# Editing a minibinder against an ABM domain-containing protein

Target, an ABM domain-containing protein: MTVLINGTVNFNPDDAVKVLRETAQLMIDTRTQKGCRHYVWSLDPAVPGRIYVHENWESSEHLAAHLSSAYYTDMLALLYQYEIHDTDILKYRIDHAEPVYDETGTPRADFFTG

Starting binder, 67 residues: NLIFYTLRQIIKFLKKIIDILKELLKKDGDNAEEIQEILDIAKEALIEVIREMAKELHIHNQRKRQQ

This is the structural model for those sequences.
Amino acid sequence: MTVLINGTVNFNPDDAVKVLRETAQLMIDTRTQKGCRHYVWSLDPAVPGRIYVHENWESSEHLAAHLSSAYYTDMLALLYQYEIHDTDILKYRIDHAEPVYDETGTPRADFFTG
Amino acid sequence: NLIFYTLRQIIKFLKKIIDILKELLKKDGDNAEEIQEILDIAKEALIEVIREMAKELHIHNQRKRQQ
């Protein structure tokens, strides 16, 4: 069952840019881990210093392997050199996913494929 | 918060020491075994401090969600 990780980590504005530059290669490397569909830390253009985090793992077992890996601890080691003002990150267990647009190209708020 | 500041300074220090030890290992073959031993200890310490920081951030986030 897919596990999503979504949320924010807030830094001083100048630090956020440094963090993203310093972690870019580690993000690329992390994406090579088995079961990693998405892995990105990106700047929120609307809120200075806010980094938005998105991860998509094929299963909780794949996420567990990531959390036990040097990819995870290396990421934290880079982040924790900077002052963190706030974090708001959750994981979500996903049993269903479908496109936003139906077969006619109409965007739908309802779930229509199952 | 003094706890977050202290942990951050320890992390910065350990990362710097690790970088220095890695460079020294490239240069000093006569002491390589001793340098490697110290490097291993520093890496283990860094992991433990990172885990402590993660715990402190978790506690902080739990309080905010309860409020």

The site on the target runs from a helix (Thr73, Leu76, Ala77, Tyr80, Gln81) through a loop (Tyr82, Glu83, Ile84) into a strand (His85, Asp86, Thr87, Asp88). The binder's first helix lies against the target helix and loop. Its second helix sets Ile50, Met53 and Leu57 against target Tyr80, then meets the strand with polar side chains.

All structures and binding effects here are computed predictions, not experimental findings. Each mutant is made from, and compared with, the current lead, meaning the best design so far.

## Around the target's Tyr80 and Gln81

Does the I11V mutant gain or lose affinity compared with the starting binder? Neither: predicted affinity is about the same, and the edit is not kept. Ile11, in the binder's first helix, rests against target Tyr80. Valine is one carbon smaller but similarly branched and nonpolar, and it keeps that contact while also meeting Gln81.

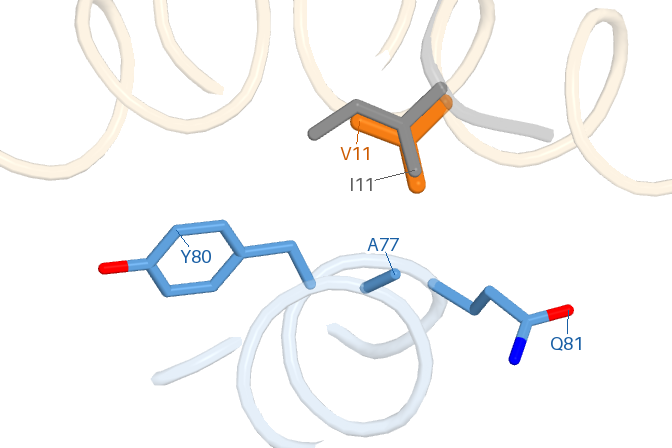
I11V beside target Ala77, Tyr80 and Gln81, with the old side chain in gray, the new one in orange and target residues in blue. Throughout, dashed lines are the polar contacts of just the one model drawn; the text goes by what most predictions agree on, which may be fewer bonds.

If only mutants that improve binding are worth making, does R8W qualify? It does not; predicted binding drops sharply. Binder Arg8 lies against target Gln81, Tyr82 and Glu83, whereas the tryptophan mutant cannot be placed reliably on the target. A flexible, positive side chain may suit this partly acidic patch better than a bulky ring. Arg8 stays.

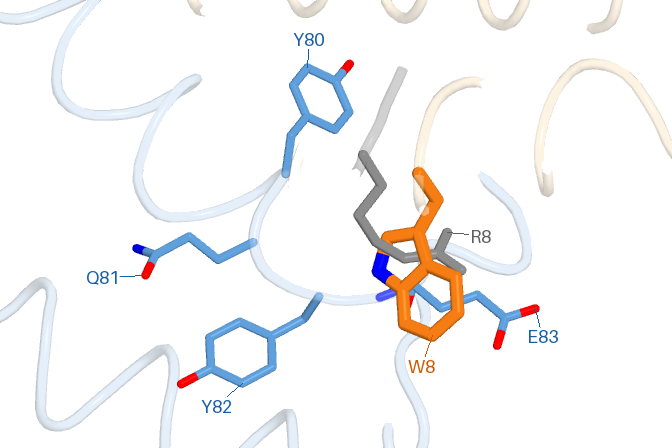
R8W with target Tyr80, Gln81, Tyr82 and Glu83.

Would the design bind better or worse after K15V? Better, by prediction, and this mutant becomes the current lead. Lys15 in the first helix contacts target Ala77 and Gln81, while valine keeps only Gln81. The contacts alone do not explain the gain, though a compact nonpolar group may be easier to bury here than a charged one.

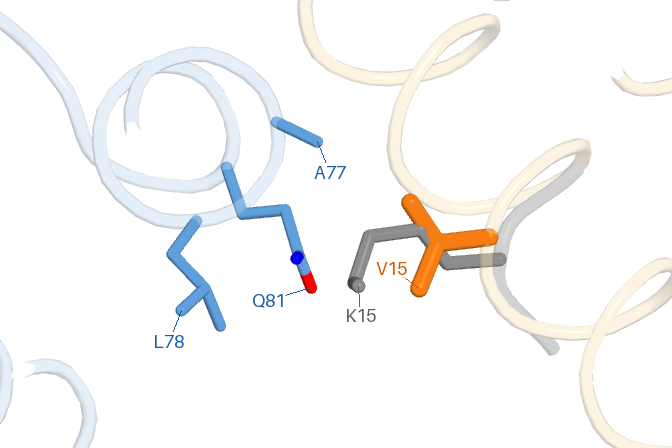
K15V with target Ala77, Leu78 and Gln81.

## Along the target's helix and strand

How do A54T, H60R and N61D together affect recognition of the target? Predicted recognition improves, and all three second-helix edits join Val15 in the current lead. Binder Ala54 only grazes target Tyr80, while threonine sits against it and adds a hydrogen bond. Binder His60 brushes target His85, while the longer arginine lies along it and hydrogen-bonds to the backbone of Ile84 and His85.

Binder Asp61 keeps the hydrogen bonds that asparagine makes to target Thr87, but puts a negative charge near target Asp86. Binder Lys64 also gains a hydrogen bond to the His85 backbone. The new bonds plausibly outweigh any repulsion, although no single edit can take the credit.

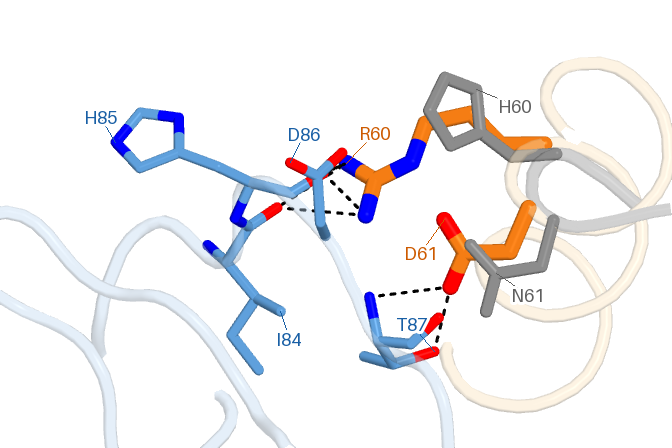
N61D and H60R with target Ile84, His85, Asp86 and Thr87.

Does the L46F mutant bind less well than the current lead? Yes, far less well in the prediction, so Leu46 stays. This second-helix leucine hardly reaches target Ala77, whereas phenylalanine presses against it. The added contact does not explain the loss; perhaps the ring crowds the meeting of the helices.

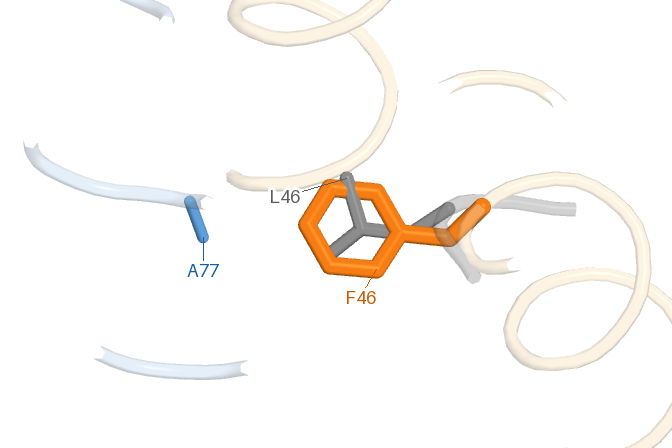
L46F with target Ala77.

Is affinity gained or lost with K12R? Neither; it is predicted to be roughly conserved, and the lead is unchanged. Both side chains rest on target Gln81 from the binder's first helix, and both are positive. Arginine adds a hydrogen bond to the Gln81 backbone, with no evident benefit.

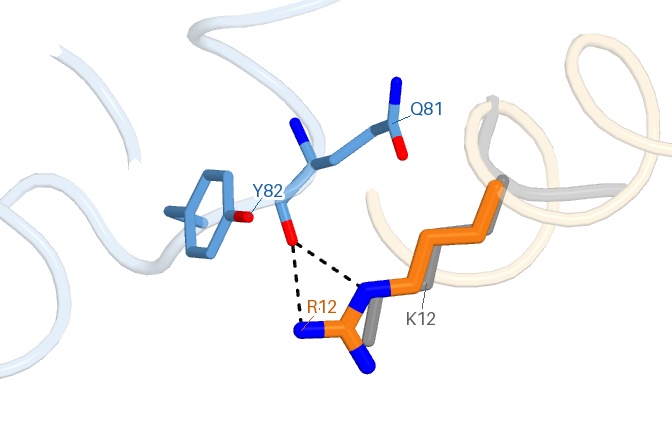
K12R with target Gln81 and Tyr82.

On a budget reserved for better binders, does the combination of I50V, L57F and R60W earn a place? No, predicted binding goes down, and the edits are dropped. Binder Val50 still meets target Leu76, Ala77 and Tyr80, and binder Phe57 still meets Tyr80 and Ile84. Binder Trp60 lies against target His85 and Asp86 but lacks arginine's backbone hydrogen bonds.

Elsewhere in the binder, Leu46 settles against Ala77, Thr54 loses its packing against Tyr80, and Asp61 loses its bond to the Thr87 backbone. A looser hold on the strand may contribute, but the edits cannot be separated.

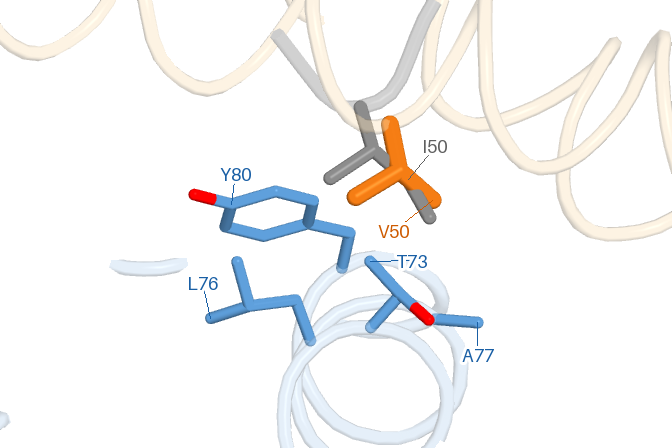
I50V with target Thr73, Leu76, Ala77 and Tyr80.

Would binding be better or worse after K64N? Neither, it is expected to be similar, and the lead keeps Lys64. This lysine forms a salt bridge with target Asp86 and a hydrogen bond to the His85 backbone, while the shorter, neutral asparagine makes no lasting contact. Competition from water may limit what those bonds are worth near the binder's end.

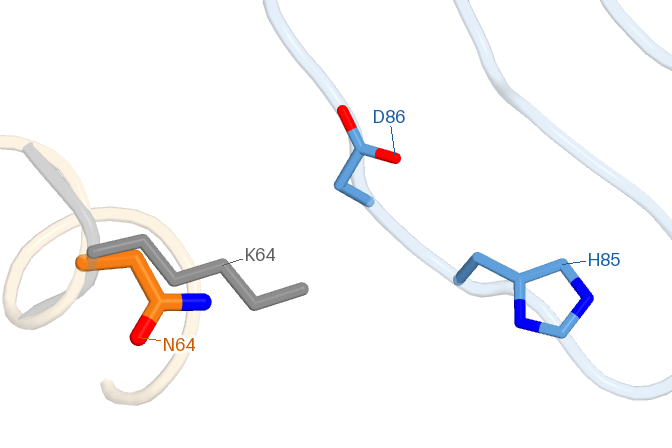
K64N with target His85 and Asp86.

## Across both binder helices

What do R8F, L57Y and R60P do to recognition of the target? Predicted recognition suffers badly, and the lead stands. In the lead, Arg8 contacts target Gln81 through Glu83, Leu57 contacts Tyr80 and Ile84, and Arg60 bonds to the backbone of Ile84 and His85. The mutant has no dependable bound arrangement to compare with these. Proline tends to disrupt helices, and a ring at position 8 recalls R8W, so either could contribute, as could the larger tyrosine.

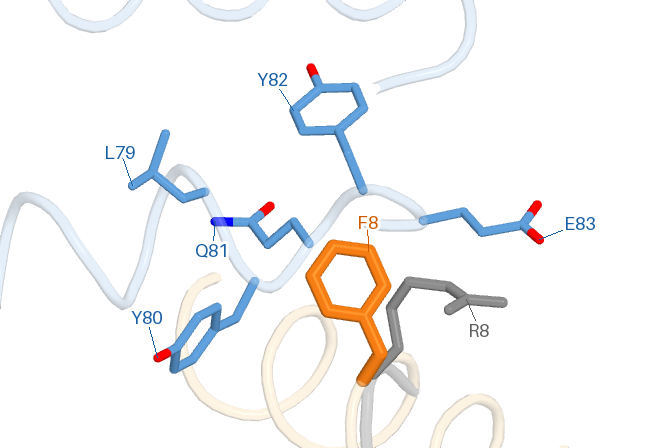
R8F, overlaid on the earlier design's pose, with target Leu79, Tyr80, Gln81, Tyr82 and Glu83.

Does the I20T mutant bind less well than the current lead? No, it is predicted to bind about as well, though it is not adopted. Neither isoleucine nor the more polar threonine makes sustained contact with the target from this first-helix position, which probably explains the tolerance.

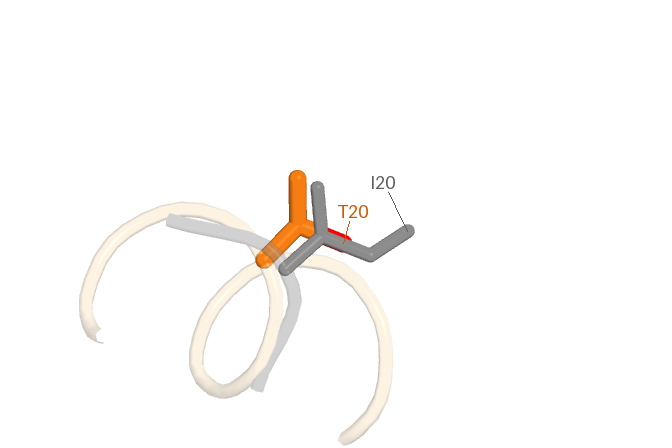
I20T, with no target residue close enough to be drawn.

Does a mutant carrying V15K, T54A and R60H gain or lose affinity? It loses a great deal of predicted affinity and is set aside. All three edits restore starting residues. Binder Lys15 regains target Ala77, but Ala54 touches target Tyr80 without a hydrogen bond, and His60 only skims target His85 and Asp86. The backbone bonds from binder Arg60 and Lys64 disappear. This supports the value of Val15, Thr54 and Arg60 as a group.

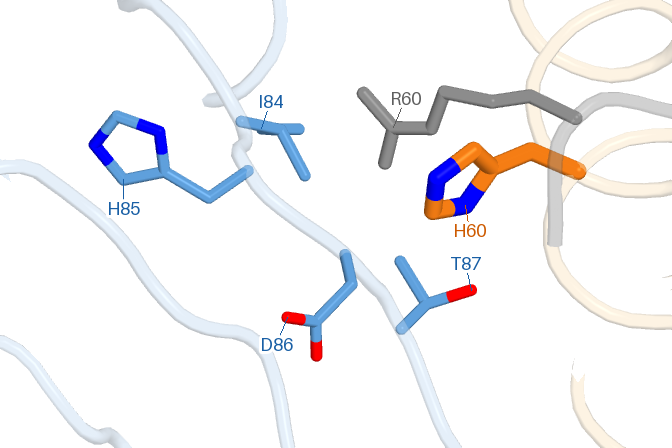
R60H with target Ile84, His85, Asp86 and Thr87.

If improved binding is the requirement, do E34I, R60H and R65K together qualify? They do not; predicted binding is flat, so the lead remains. Binder position 34 has no stable contact before or after. His60 keeps a hydrogen bond to the target's His85 backbone but none to Ile84, and binder Lys64 loses its own backbone bond.

Meanwhile, binder Lys65 forms a salt bridge with target Asp88, which Arg65 scarcely reaches, and binder Asp61 no longer sits close to target Asp86. These gains and losses may cancel, and Arg60 appears replaceable in this setting.

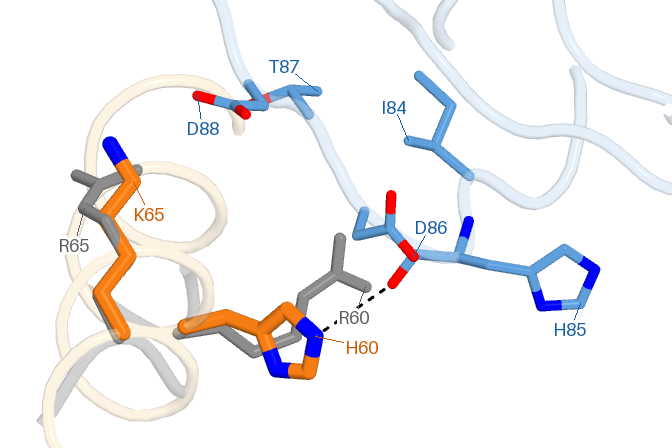
R60H and R65K with target Ile84, His85, Asp86, Thr87 and Asp88.

## The target's Leu76, Ala77 and Tyr80 patch and its surroundings

Would the design bind better or worse after I47T, I50V and R60H? Worse, according to the prediction, and none is carried forward. Binder Thr47 makes a glancing contact with target Thr73 that isoleucine lacks, and Val50 keeps the same partners as Ile50. Binder His60 only brushes target His85, and the backbone bonds from positions 60 and 64 are lost. Those losses, or a less snug fit from the smaller valine, could account for the decline.

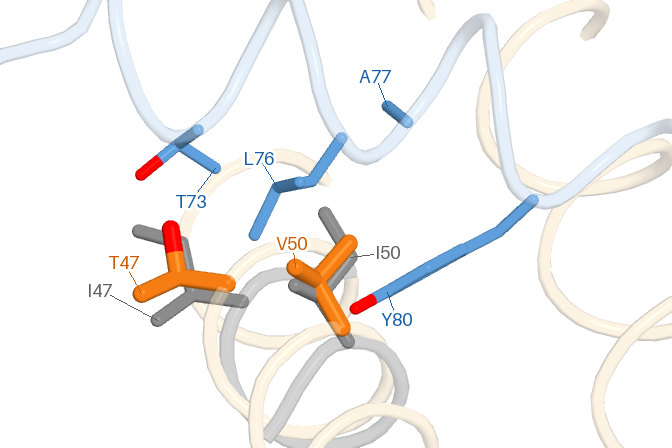
I50V and I47T with target Thr73, Leu76, Ala77 and Tyr80.

How does I50W affect recognition of the target? Predicted recognition is far poorer, so Ile50 stays. This binder isoleucine nestles against target Leu76, Ala77 and Tyr80, while the tryptophan mutant yields no trustworthy placement. The double ring is probably too large for the space.

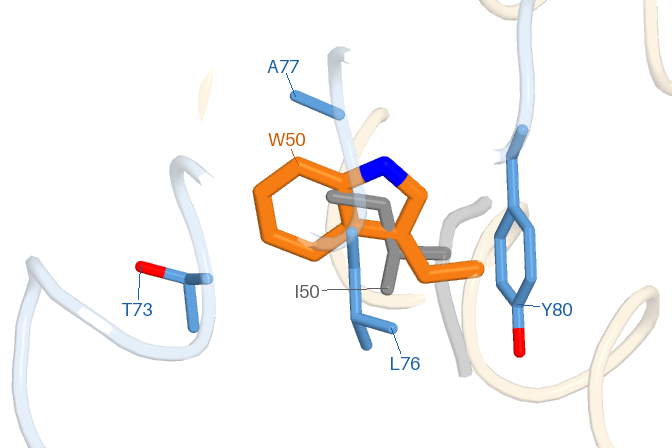
I50W with target Thr73, Leu76, Ala77 and Tyr80.

Does a mutant with K12Y, V15L and I50W bind less well than the current lead? Yes, predicted binding is much weaker, and the edits are discarded. In the lead, Lys12 and Val15 both meet target Gln81, and Ile50 sits on the target helix. The mutant's contacts are too uncertain to describe. Because I50W alone causes a large loss, little can be learned about the other two edits.

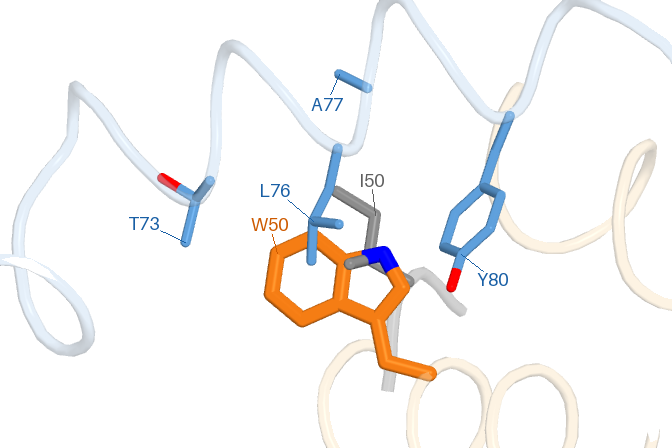
I50W shown near target Thr73, Leu76, Ala77 and Tyr80.

Is affinity gained or lost with I50F, D61S and R65Y? Predicted affinity falls steeply, and the lead is unchanged. Binder Phe50 keeps isoleucine's partners and adds target Thr73, which binder Ile47 now meets too. Binder Tyr65 replaces arginine's faint contacts with a hydrogen bond to target Asp88 and packing against Asp88 and Leu90.

However, binder Ser61 gives up the hydrogen bonds to target Thr87. Binder Arg60 loses its Ile84 bond and His85 packing, and Thr54 its Tyr80 packing. A ring at position 50 may shift the second helix, though this mutant does not isolate that effect.

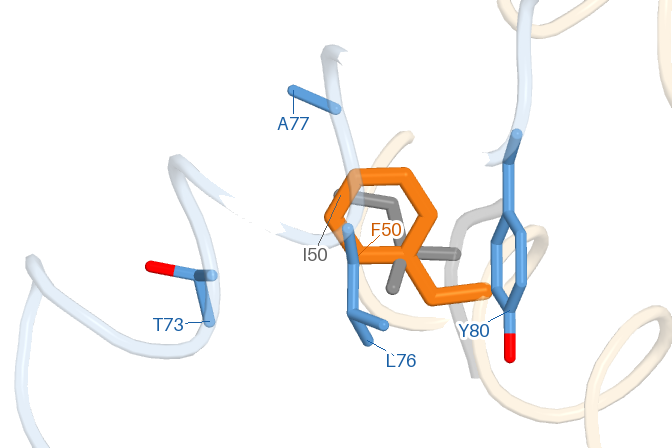
I50F with target Thr73, Leu76, Ala77 and Tyr80.

With room only for improved binders, does the mutant combining R8K, V15K and I50V make the cut? It does not; predicted binding goes down. Binder Lys8 contacts and hydrogen-bonds to target Gln81 but loses arginine's reach to Tyr82 and Glu83. Binder Lys15 meets Ala77 instead of Gln81, and Val50 adds Thr73. Along the second helix, Thr54, Leu57 and Asp61 lose packing against target Tyr80, Ile84 and Thr87 respectively, suggesting a general loosening that cannot be assigned to one edit.

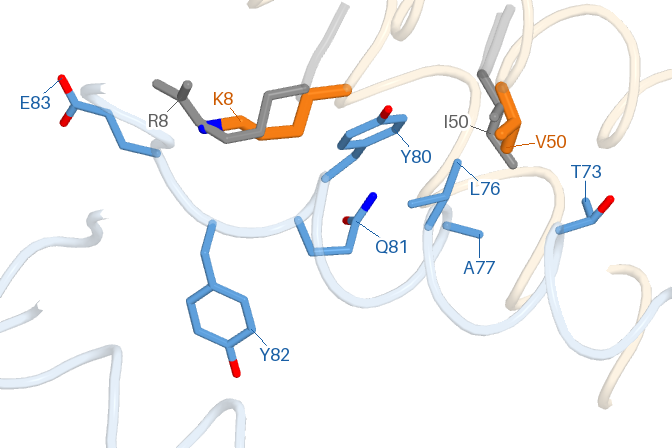
I50V and R8K with target Thr73, Leu76, Ala77, Tyr80, Gln81, Tyr82 and Glu83.

## The whole interface

The best design carries K15V, A54T, H60R and N61D. It is predicted to bind far better than the starting binder, with a confidently modelled interface.

Final sequence: NLIFYTLRQIIKFLVKIIDILKELLKKDGDNAEEIQEILDIAKEALIEVIREMTKELHIRDQRKRQQ

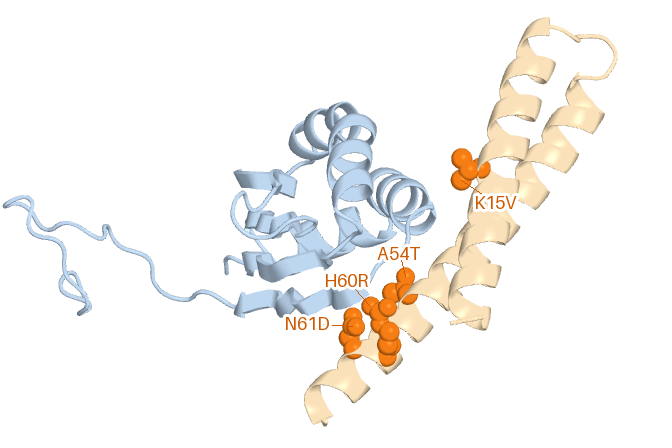
The final complex, with the target in pale blue, the binder in pale orange and side chains that differ from the start as orange spheres.

Against the target helix, the predictions favor moderately sized nonpolar side chains: binder Ile11, Ile50, Met53 and Leu57 around Tyr80, and Val15 beside Gln81. At the target loop they favor the long, positive Arg8. They also favor binder Thr54, Arg60 and Asp61 as a set, supplying hydrogen bonds to target Tyr80, the backbone of Ile84 and His85, and Thr87.

The binder tolerates conservative edits at positions 11 and 12, threonine at 20 and loss of the Lys64 salt bridge. The clearest things to avoid are aromatic rings at binder positions 8, 46 and 50. Valine at 50 and proline or tryptophan at 60 are also suspect, although they appear only alongside other edits.